Designing a minibinder for a fibrohexamerin-like protein

How can a small helical protein cover a surface where aromatic rings and aliphatic side chains lie among hydroxyls, charges and exposed backbone? Burying the nonpolar groups is favorable, but each polar group taken out of water needs a new partner. That is the problem posed by this site on the fibrohexamerin-like protein of Spodoptera frugiperda.

Target sequence: MAGLGPGMAVRLNPHHEQSIVTPCSIHDVNCIRGFFAYNTQCSITGGSAPDPYIPDKIYLPTPHANLTFTLNNPRIKGLNNWKIKEFYINKATGVLVMEVEFSSIVVQTPKCVVTYYRKGKESLETADFTEIEYKDLSMTLSIPDLKDPQLSGAHVYTYVADGKPKYTLGPGIYKTKDPGFQRALIDVESKVDISLVEIFVTQGPIFFSKFFQSSICDIAHY

The starting binder, with 63 residues and three helices: MTMDEYLRLLEEEMKTYELSPRTTAELLEKYRKRGDISEEAYNRDAKEIYRVKKLVLRGDYDN

Here is the predicted structure of the unmutated complex.
Amino acid sequence: MAGLGPGMAVRLNPHHEQSIVTPCSIHDVNCIRGFFAYNTQCSITGGSAPDPYIPDKIYLPTPHANLTFTLNNPRIKGLNNWKIKEFYINKATGVLVMEVEFSSIVVQTPKCVVTYYRKGKESLETADFTEIEYKDLSMTLSIPDLKDPQLSGAHVYTYVADGKPKYTLGPGIYKTKDPGFQRALIDVESKVDISLVEIFVTQGPIFFSKFFQSSICDIAHY
Amino acid sequence: MTMDEYLRLLEEEMKTYELSPRTTAELLEKYRKRGDISEEAYNRDAKEIYRVKKLVLRGDYDN
């Protein structure tokens, strides 16, 4: 899917550019807020997300290693360091698109529980504090039907441009005597940068939703 | 709790969010199936997949 594969150029469809509508400048956030309020029946929010944002817990699965990291009362920082990069409607498909960049998001918790799942046996757990910093994040929201106030078809596509998150895992995470759990932890650590990026990519919509509701438009009342 | 039970509960928790969870994680599943992945290859392909998804949304990519 590279744009210029060997011996081939990707041909863009020039007719689709005539279908693109930009109802607001990406620099006019108030216009964008009003656009969502008018078209999705949400309530405009011109505020900041909590910093830190502290949900009850976040589940970060790593099913390839039979582990889940459960972050209890995680403190999430950075939801206010955003910039809108794209905002348009494709009239041919009816899809609204908004891309947002975040410079960094930090997730820290005093209690991350690592759960190791075993065939036919009860799971095992370890726990300690964790902190993870993700940098240079892009998230693209697509809404296929603005007249659906529940946004039930919306998608958030996430990309982490800095593929080397900074992290600290407390030593208690590793304190297990079970050989299978030890091997699973070693396996995760052998590809930790990829694993941490994938965890964020799969859970990116949680962070995007809080940003959107706090800073753009609140759709939670339904 | 078994792995299948856990995955079932995770799916239910995702339903409580206002936006449907979706990711650009299709690439990781590709590399998990291969069993061998370098950070450089992952980052390159993840960037390209994200770029292509944006082109498709805009209608600039011919099927």

All structures and effects of mutations described here are inferred from computational predictions rather than measured. Each step mutates the current lead, the best binder so far.

Step 1 changes glutamate 18 to aspartate, leucine 28 to methionine and isoleucine 37 to threonine. Loop residue Glu18 grazes target Gln150 and Leu151, Leu28 in helix 2 meets target Glu198, and loop residue Ile37 rests on target Lys191 and Ile194. The combination is predicted to improve binding greatly and becomes the current lead. None of the new residues holds a steady contact, but the binder shifts: its Glu5 pairs with target Lys191, and its Tyr17 reaches target Tyr157 and the Thr158 backbone. The benefit may come from this repositioning.

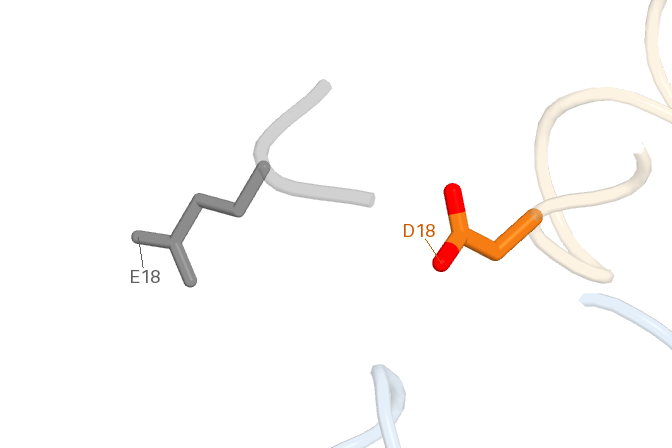
Glutamate 18 to aspartate appears with the old binder overlaid on the new pose, old side chain gray and new orange; target residues, blue in other close-ups, are too distant to draw. Throughout, dashed lines are the polar contacts of just the one model drawn; a bond that most other predictions lack is treated as absent in the text.

Step 2 changes arginine 22 to lysine, arginine 58 to glutamate and glycine 59 to arginine. Arg22 lies against target Arg11. Arg58, ending helix 3, touches target Ile20 and Tyr88 and hydrogen-bonds through its backbone to target Tyr88 and Asn90, while the Gly59 backbone bonds to target Asn13. These mutations are predicted to impair binding severely. No reliable placement emerges, perhaps because charge reversal and added bulk disturb the helix end.

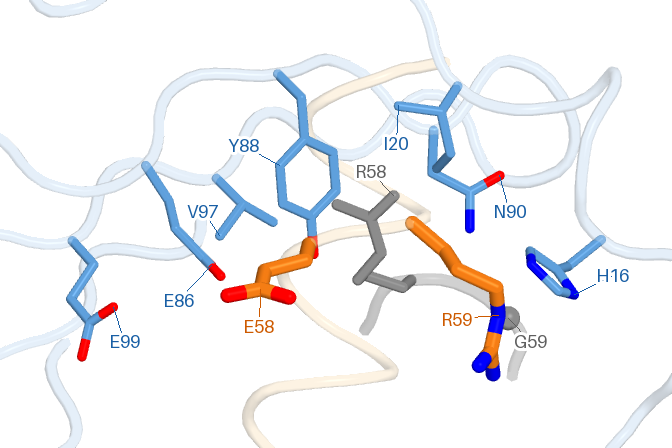
Arginine 58 to glutamate and glycine 59 to arginine are overlaid on the earlier pose near target Ile20, Tyr88 and Asn90.

Step 3 changes lysine 47 to valine and tyrosine 50 to lysine in helix 3. Both original residues touch target Tyr159, and Tyr50 also hydrogen-bonds to target Glu99 and Thr140. The pair is predicted to impair binding greatly. Both replacements still reach Tyr159, and Lys50 forms a salt bridge with target Glu99 and a hydrogen bond to target Ser138. A flexible cation probably cannot replace a broad ring with a well-placed hydroxyl.

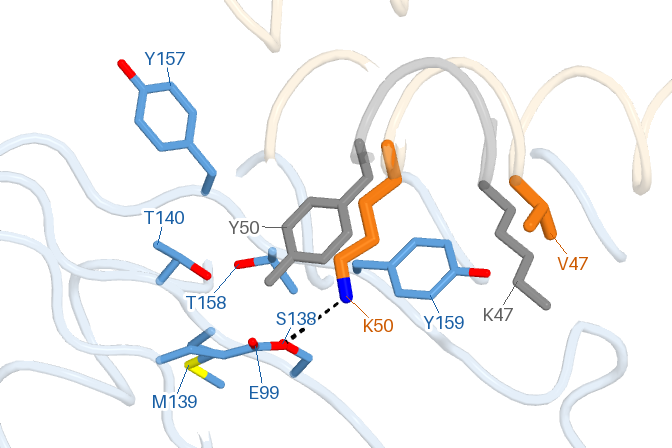
Tyrosine 50 to lysine and lysine 47 to valine are shown with target Glu99, Thr140 and Tyr159.

Step 4 changes aspartate 18 to glutamate and glutamate 39 to leucine. Asp18 has no steady partner, and Glu39 in helix 3 lies against target Ile194 and the like-charged Asp193. The variant is predicted to improve binding and takes over as the current lead. Glu18 hydrogen-bonds to target Tyr157, and Leu39 touches Asp193. Longer reach at one position or less repulsion at the other could account for the gain.

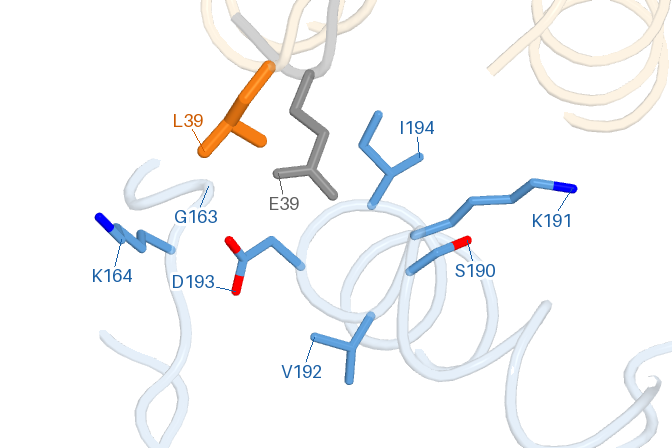
Glutamate 39 to leucine is shown with target Lys164, Asp193 and Ile194.

Step 5 changes lysine 53 to arginine and aspartate 62 to proline. Lys53 rests on target Tyr157, and Asp62, in the binder's tail, pairs backbone to backbone with target Arg11. Predicted binding is essentially unchanged, so the current lead stays. Arg53 keeps the ring contact, while proline, lacking an amide hydrogen, has no steady partner. This outer tail contact seems dispensable.

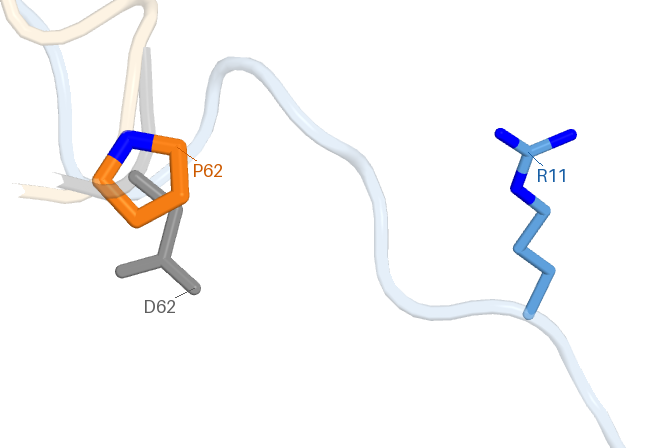
Aspartate 62 to proline is shown beside target Arg11.

Step 6 changes tyrosine 42 to lysine, lysine 47 to valine, aspartate 60 to asparagine and aspartate 62 to tyrosine. Tyr42 in helix 3 covers target Ile194 and Val197, Lys47 touches target Tyr159, and the tail aspartates bond to target Asn13, His16 and Arg11. Together they are predicted to impair binding sharply. Lys42 only brushes the target, whereas the other replacements keep their partners, making lost aromatic packing the likeliest cause.

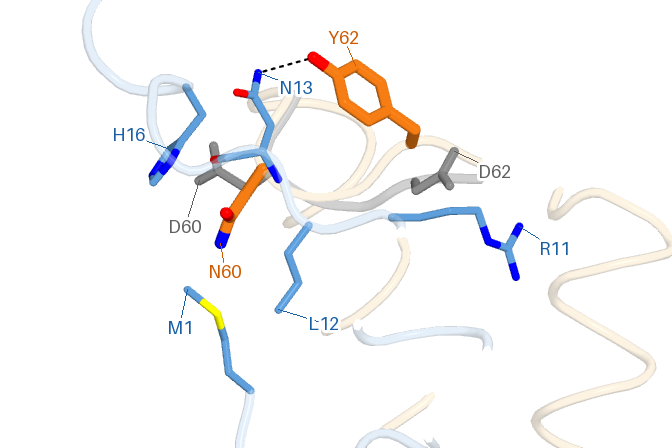
Aspartate 60 to asparagine and aspartate 62 to tyrosine are shown with target Arg11, Asn13 and His16.

Step 7 changes methionine 1 to arginine, glutamate 13 to alanine and tyrosine 61 to glutamate. The binder's Met1 touches target Lys191 and Ile194, Glu13 grazes target Val201, and Tyr61 lies on target Met8 and Arg11. This set is predicted to impair binding. In a different pose, Arg1 pairs with target Glu198 and Ala13 meets target Tyr157, but Glu61 has no steady partner. Losing the tail's ring may contribute.

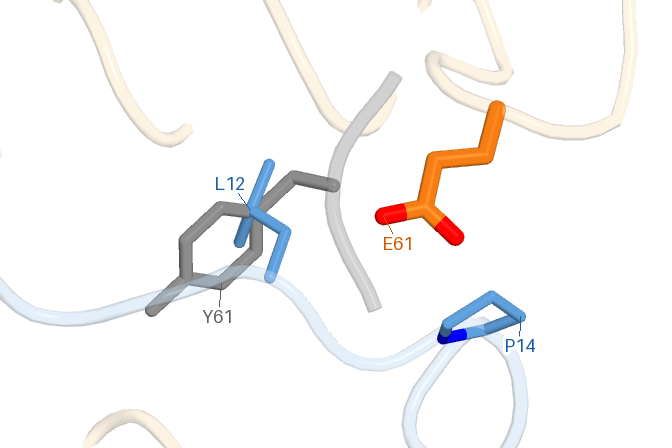
Tyrosine 61 to glutamate appears near target Leu12 and Pro14, with the old binder overlaid on the new pose.

Step 8 changes arginine 8 to leucine, tyrosine 50 to arginine and leucine 57 to serine. Arg8 has no lasting contact, Tyr50 bonds to target Glu99 and Thr140, and Leu57 nestles against target Val97 and Tyr157. Binding is predicted to be greatly impaired, and no dependable pose results. Removing both a ring and a hydrophobic side chain plausibly unseats helix 3 from the target's strands.

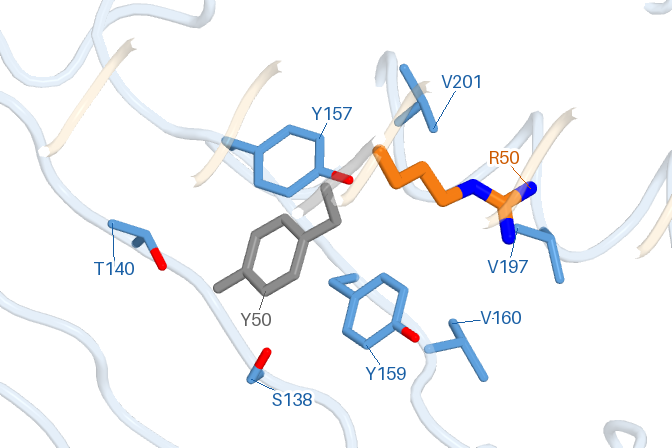
Tyrosine 50 to arginine is shown with target Ser138, Thr140, Tyr157 and Tyr159.

Step 9 changes tyrosine 50 to proline and leucine 55 to alanine. Besides its hydrogen bonds, Tyr50 contacts target Ser138 and Tyr159, while Leu55 touches target Leu4. The mutations are predicted to impair binding heavily. Pro50 retains only Tyr159, and Ala55 loses its partner. The missing contacts probably matter, and proline may also strain the helix.

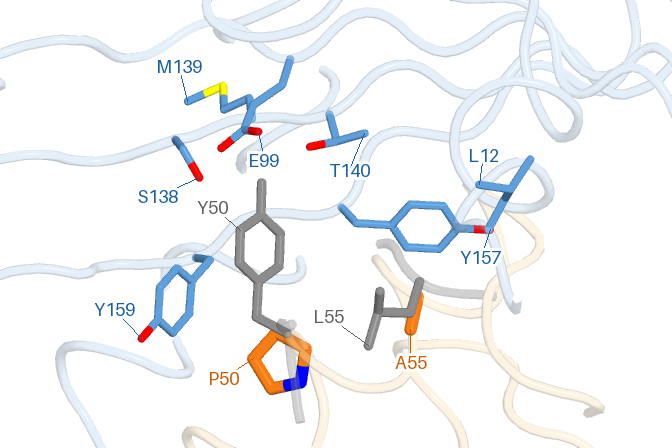
Tyrosine 50 to proline and leucine 55 to alanine are shown with target Glu99, Thr140 and Tyr159.

Step 10 changes tyrosine 50 to arginine, valine 52 to isoleucine, arginine 58 to glutamine and aspartate 62 to glutamate. Tyr50 engages target Glu99 and Thr140, Val52 skims target Leu4 and Met8, Arg58 lies on target Ile20 and Tyr88, and Asp62 bonds to target Arg11. The result is predicted to impair binding severely, leaving the placement uncertain. No mutation is isolated, but the recurring pattern points toward loss of Tyr50.

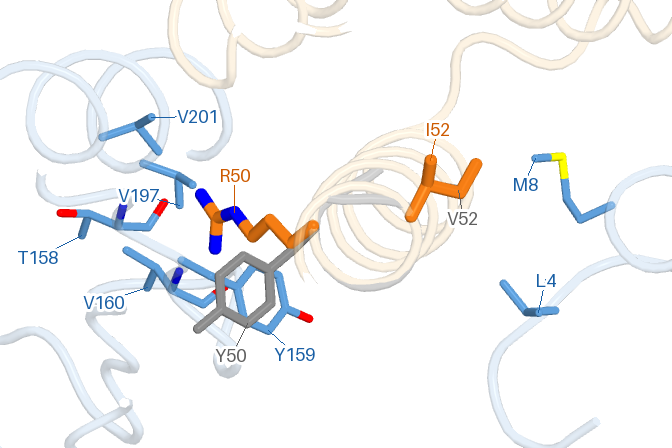
Tyrosine 50 to arginine and valine 52 to isoleucine are overlaid on the earlier pose with target Leu4, Met8 and Tyr159.

Step 11 changes arginine 22 to lysine, glutamate 26 to glutamine, glycine 59 to leucine and aspartate 62 to alanine. Arg22, Glu26 and Asp62 all contact target Arg11, Glu26 through a salt bridge, and Gly59 bonds to target Asn13. The set is predicted to impair binding. Leu59 finds target Val10 and Asn90, but the other replacements all release Arg11, which likely outweighs the new contacts.

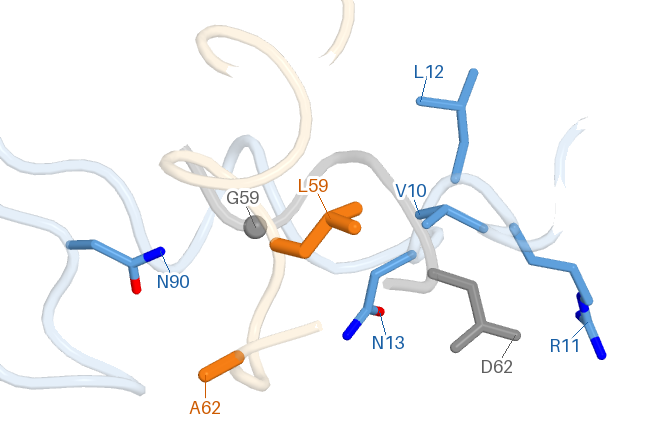
Glycine 59 to leucine and aspartate 62 to alanine are shown with target Val10, Arg11, Asn13 and Asn90.

Step 12 changes alanine 46 to tryptophan, valine 52 to isoleucine and leucine 57 to phenylalanine, all in helix 3. Ala46 grazes target Tyr159, Val52 skims target Leu4 and Met8, and Leu57 meets target Val97 and Tyr157. These mutations are predicted to impair binding. Trp46 spreads over target Tyr159, Val160, Val197 and Val201, and Phe57 adds target Ser142. However, binder Tyr42 loses Val197 and binder Glu48 loses its bond to target Gly5, so the bulk may disturb neighboring contacts.

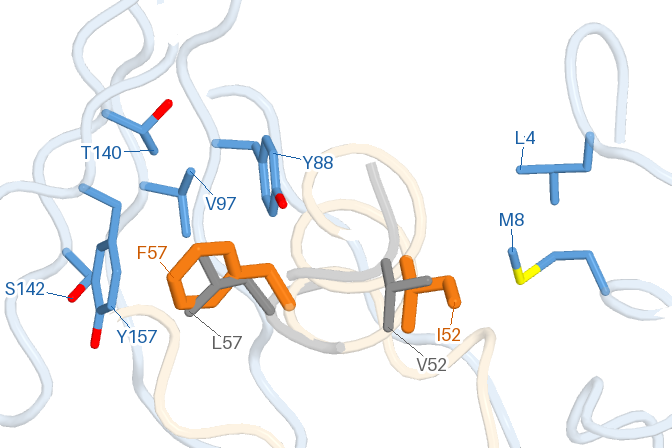
Leucine 57 to phenylalanine and valine 52 to isoleucine are shown with target Met8, Val97, Ser142 and Tyr157.

Step 13 changes arginine 51 to valine and valine 52 to leucine. Arg51 lies against target Gly3, with Val52 just reaching target Leu4 and Met8. Binding is predicted to be impaired. Both new residues settle against Leu4, and Leu52 also against Met8, so the contacts do not explain the decline.

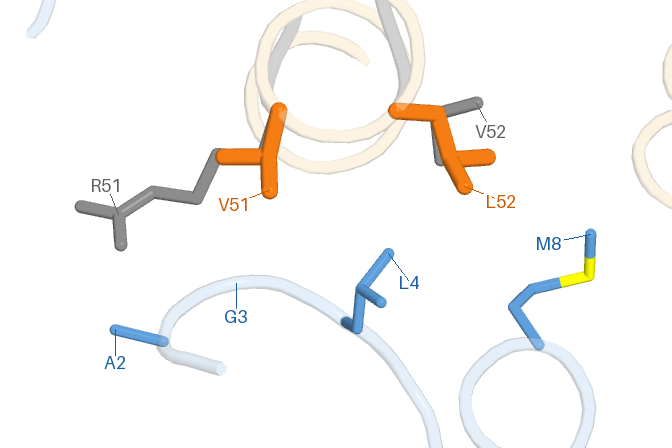
Arginine 51 to valine and valine 52 to leucine are shown with target Gly3, Leu4 and Met8.

Step 14 changes glutamate 13 to arginine, glutamate 18 to glycine, leucine 39 to glutamate and alanine 46 to isoleucine. Glu13 in helix 1 grazes target Val201, Glu18 bonds to target Tyr157, Leu39 touches target Asp193, and Ala46 brushes target Tyr159. This combination is predicted to improve binding and becomes the current lead. Arg13 forms a salt bridge with target Glu198 and lies on Val201, Glu39 pairs with target Lys164, and Ile46 rests on Tyr159. Better charge matching and packing probably outweigh the bond lost at position 18 and renewed repulsion from Asp193.

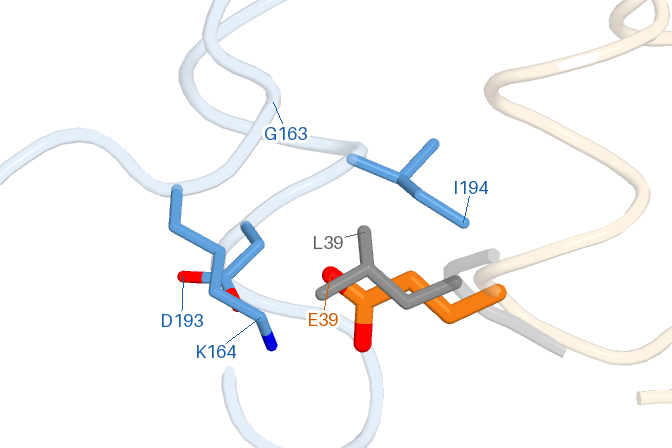
Leucine 39 to glutamate is shown with target Lys164, Asp193 and Ile194.

Step 15 changes glutamate 5 to alanine, glutamate 26 to lysine, tyrosine 42 to asparagine and glutamate 48 to leucine. Glu5 sits near target Asp187, Glu26 pairs with target Arg11, Tyr42 covers target Ile194 and bonds to target Glu198, and Glu48 bonds to the target's Gly5 backbone. The mutations are predicted to impair binding greatly. Asn42 still touches Ile194, but the salt bridge and these hydrogen bonds vanish. Binder Arg22 and Thr23 also lose Arg11, possibly because Lys26 repels it.

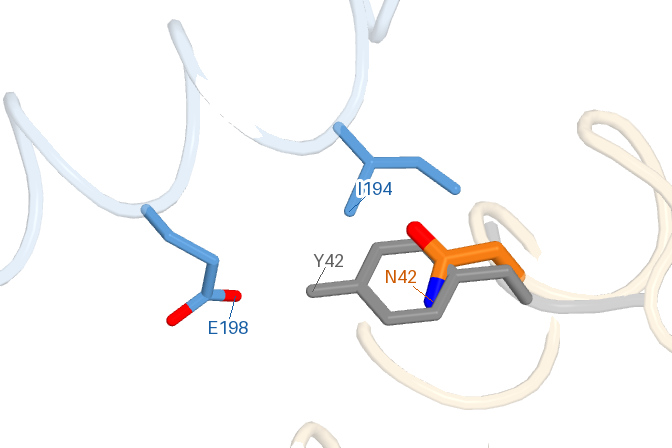
Tyrosine 42 to asparagine is shown with target Ile194 and Glu198.

Step 16 changes methionine 14 to alanine, glutamate 39 to lysine, valine 52 to threonine and lysine 53 to leucine. Met14 and Val52 have little or no target contact, Glu39 pairs with target Lys164, and Lys53 rests on target Tyr157. Predicted binding holds about level, and the current lead is retained. Lys39 pairs with target Asp193 instead, and Leu53 keeps the ring contact. With both charges nearby, position 39 apparently accepts either sign.

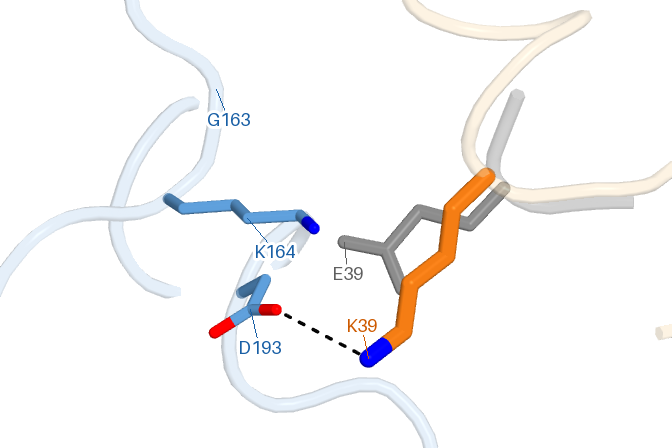
Glutamate 39 to lysine is shown with target Gly163, Lys164 and Asp193.

Step 17 changes arginine 58 to phenylalanine and glycine 59 to histidine. Arg58 touches target Ile20 and Tyr88, and the Gly59 backbone bonds to target Asn13. The pair is predicted to impair binding. Phe58 preserves the old contacts, while His59 trades Asn13 for target Leu12 and His16. Glycine may permit a turn that larger residues distort, though it is never tested alone.

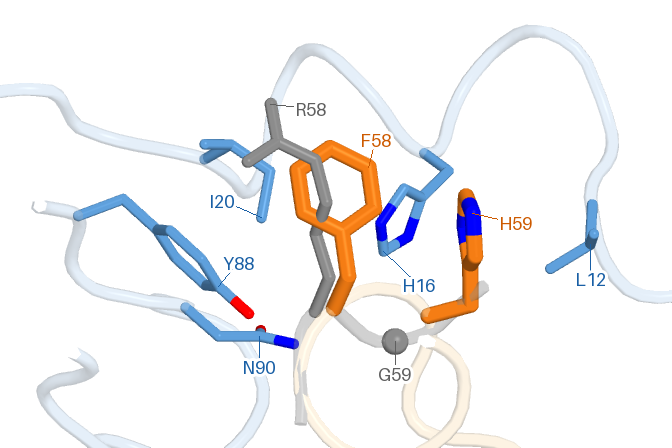
Arginine 58 to phenylalanine and glycine 59 to histidine are shown with target Leu12, His16, Ile20 and Tyr88.

Step 18 changes glutamate 26 to leucine, leucine 27 to phenylalanine, tyrosine 42 to leucine and glutamate 48 to aspartate. Glu26 pairs with target Arg11, Leu27 touches target Met8, Tyr42 engages target Ile194 and Glu198, and Glu48 meets target Leu4 and Gly5. The variant is predicted to impair binding. Leu26 and Phe27 lack steady partners, while Leu42 and Asp48 keep some packing but no hydrogen bonds to the target. The lost polar pairings are a likely cause.

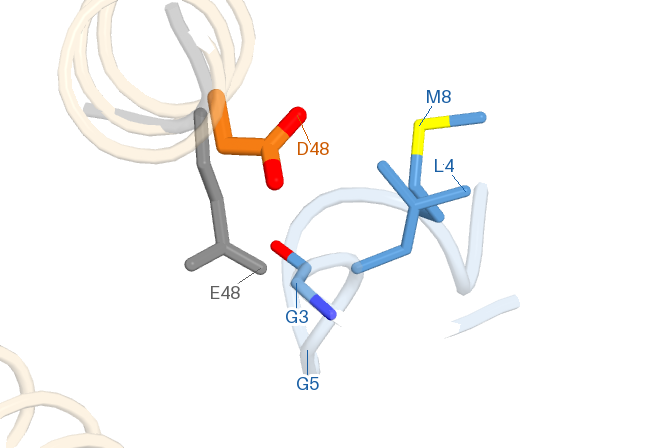
Glutamate 48 to aspartate is shown with target Gly3, Leu4, Gly5 and Met8.

The best design overall comes from step 14 and is predicted to bind far better than the start. It carries glutamate 13 to arginine, glutamate 18 to glycine, leucine 28 to methionine, isoleucine 37 to threonine and alanine 46 to isoleucine, with position 39 back at its original glutamate.

Final sequence: MTMDEYLRLLEERMKTYGLSPRTTAELMEKYRKRGDTSEEAYNRDIKEIYRVKKLVLRGDYDN

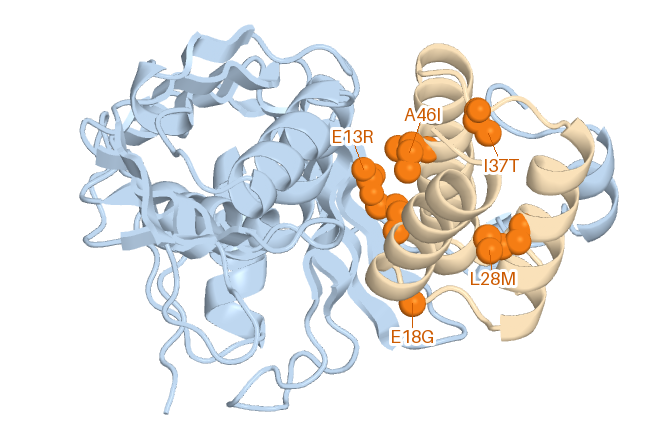
The final complex is shown with the target pale blue, the binder pale orange and side chains that differ from the start as orange spheres.

Because the mutations come in groups, the preferences of individual positions remain inferences. Above all, the predictions favor helix 3 lying across the target's strands. Binder Tyr50 offers a ring to target Tyr159 and hydrogen bonds to target Glu99 and Thr140. Medium-sized aliphatic residues at 46 and 57 suit target Tyr159, Val97 and Tyr157, while Tyr42 combines packing on target Ile194 with a bond to target Glu198.

Around this core, the predictions favor binder Arg13 facing target Glu198, Tyr17 on target Tyr157, Glu26 facing target Arg11 and Glu48 reaching the target's Gly5 backbone, with Arg58, Gly59 and Tyr61 securing the helix end and tail. Binder positions 18, 39, 53 and 62 appear more forgiving. The predictions argue against replacing Tyr42 or Tyr50, removing the charge at 26, enlarging Gly59, or adding hydrophobic bulk at the expense of well-matched polar contacts.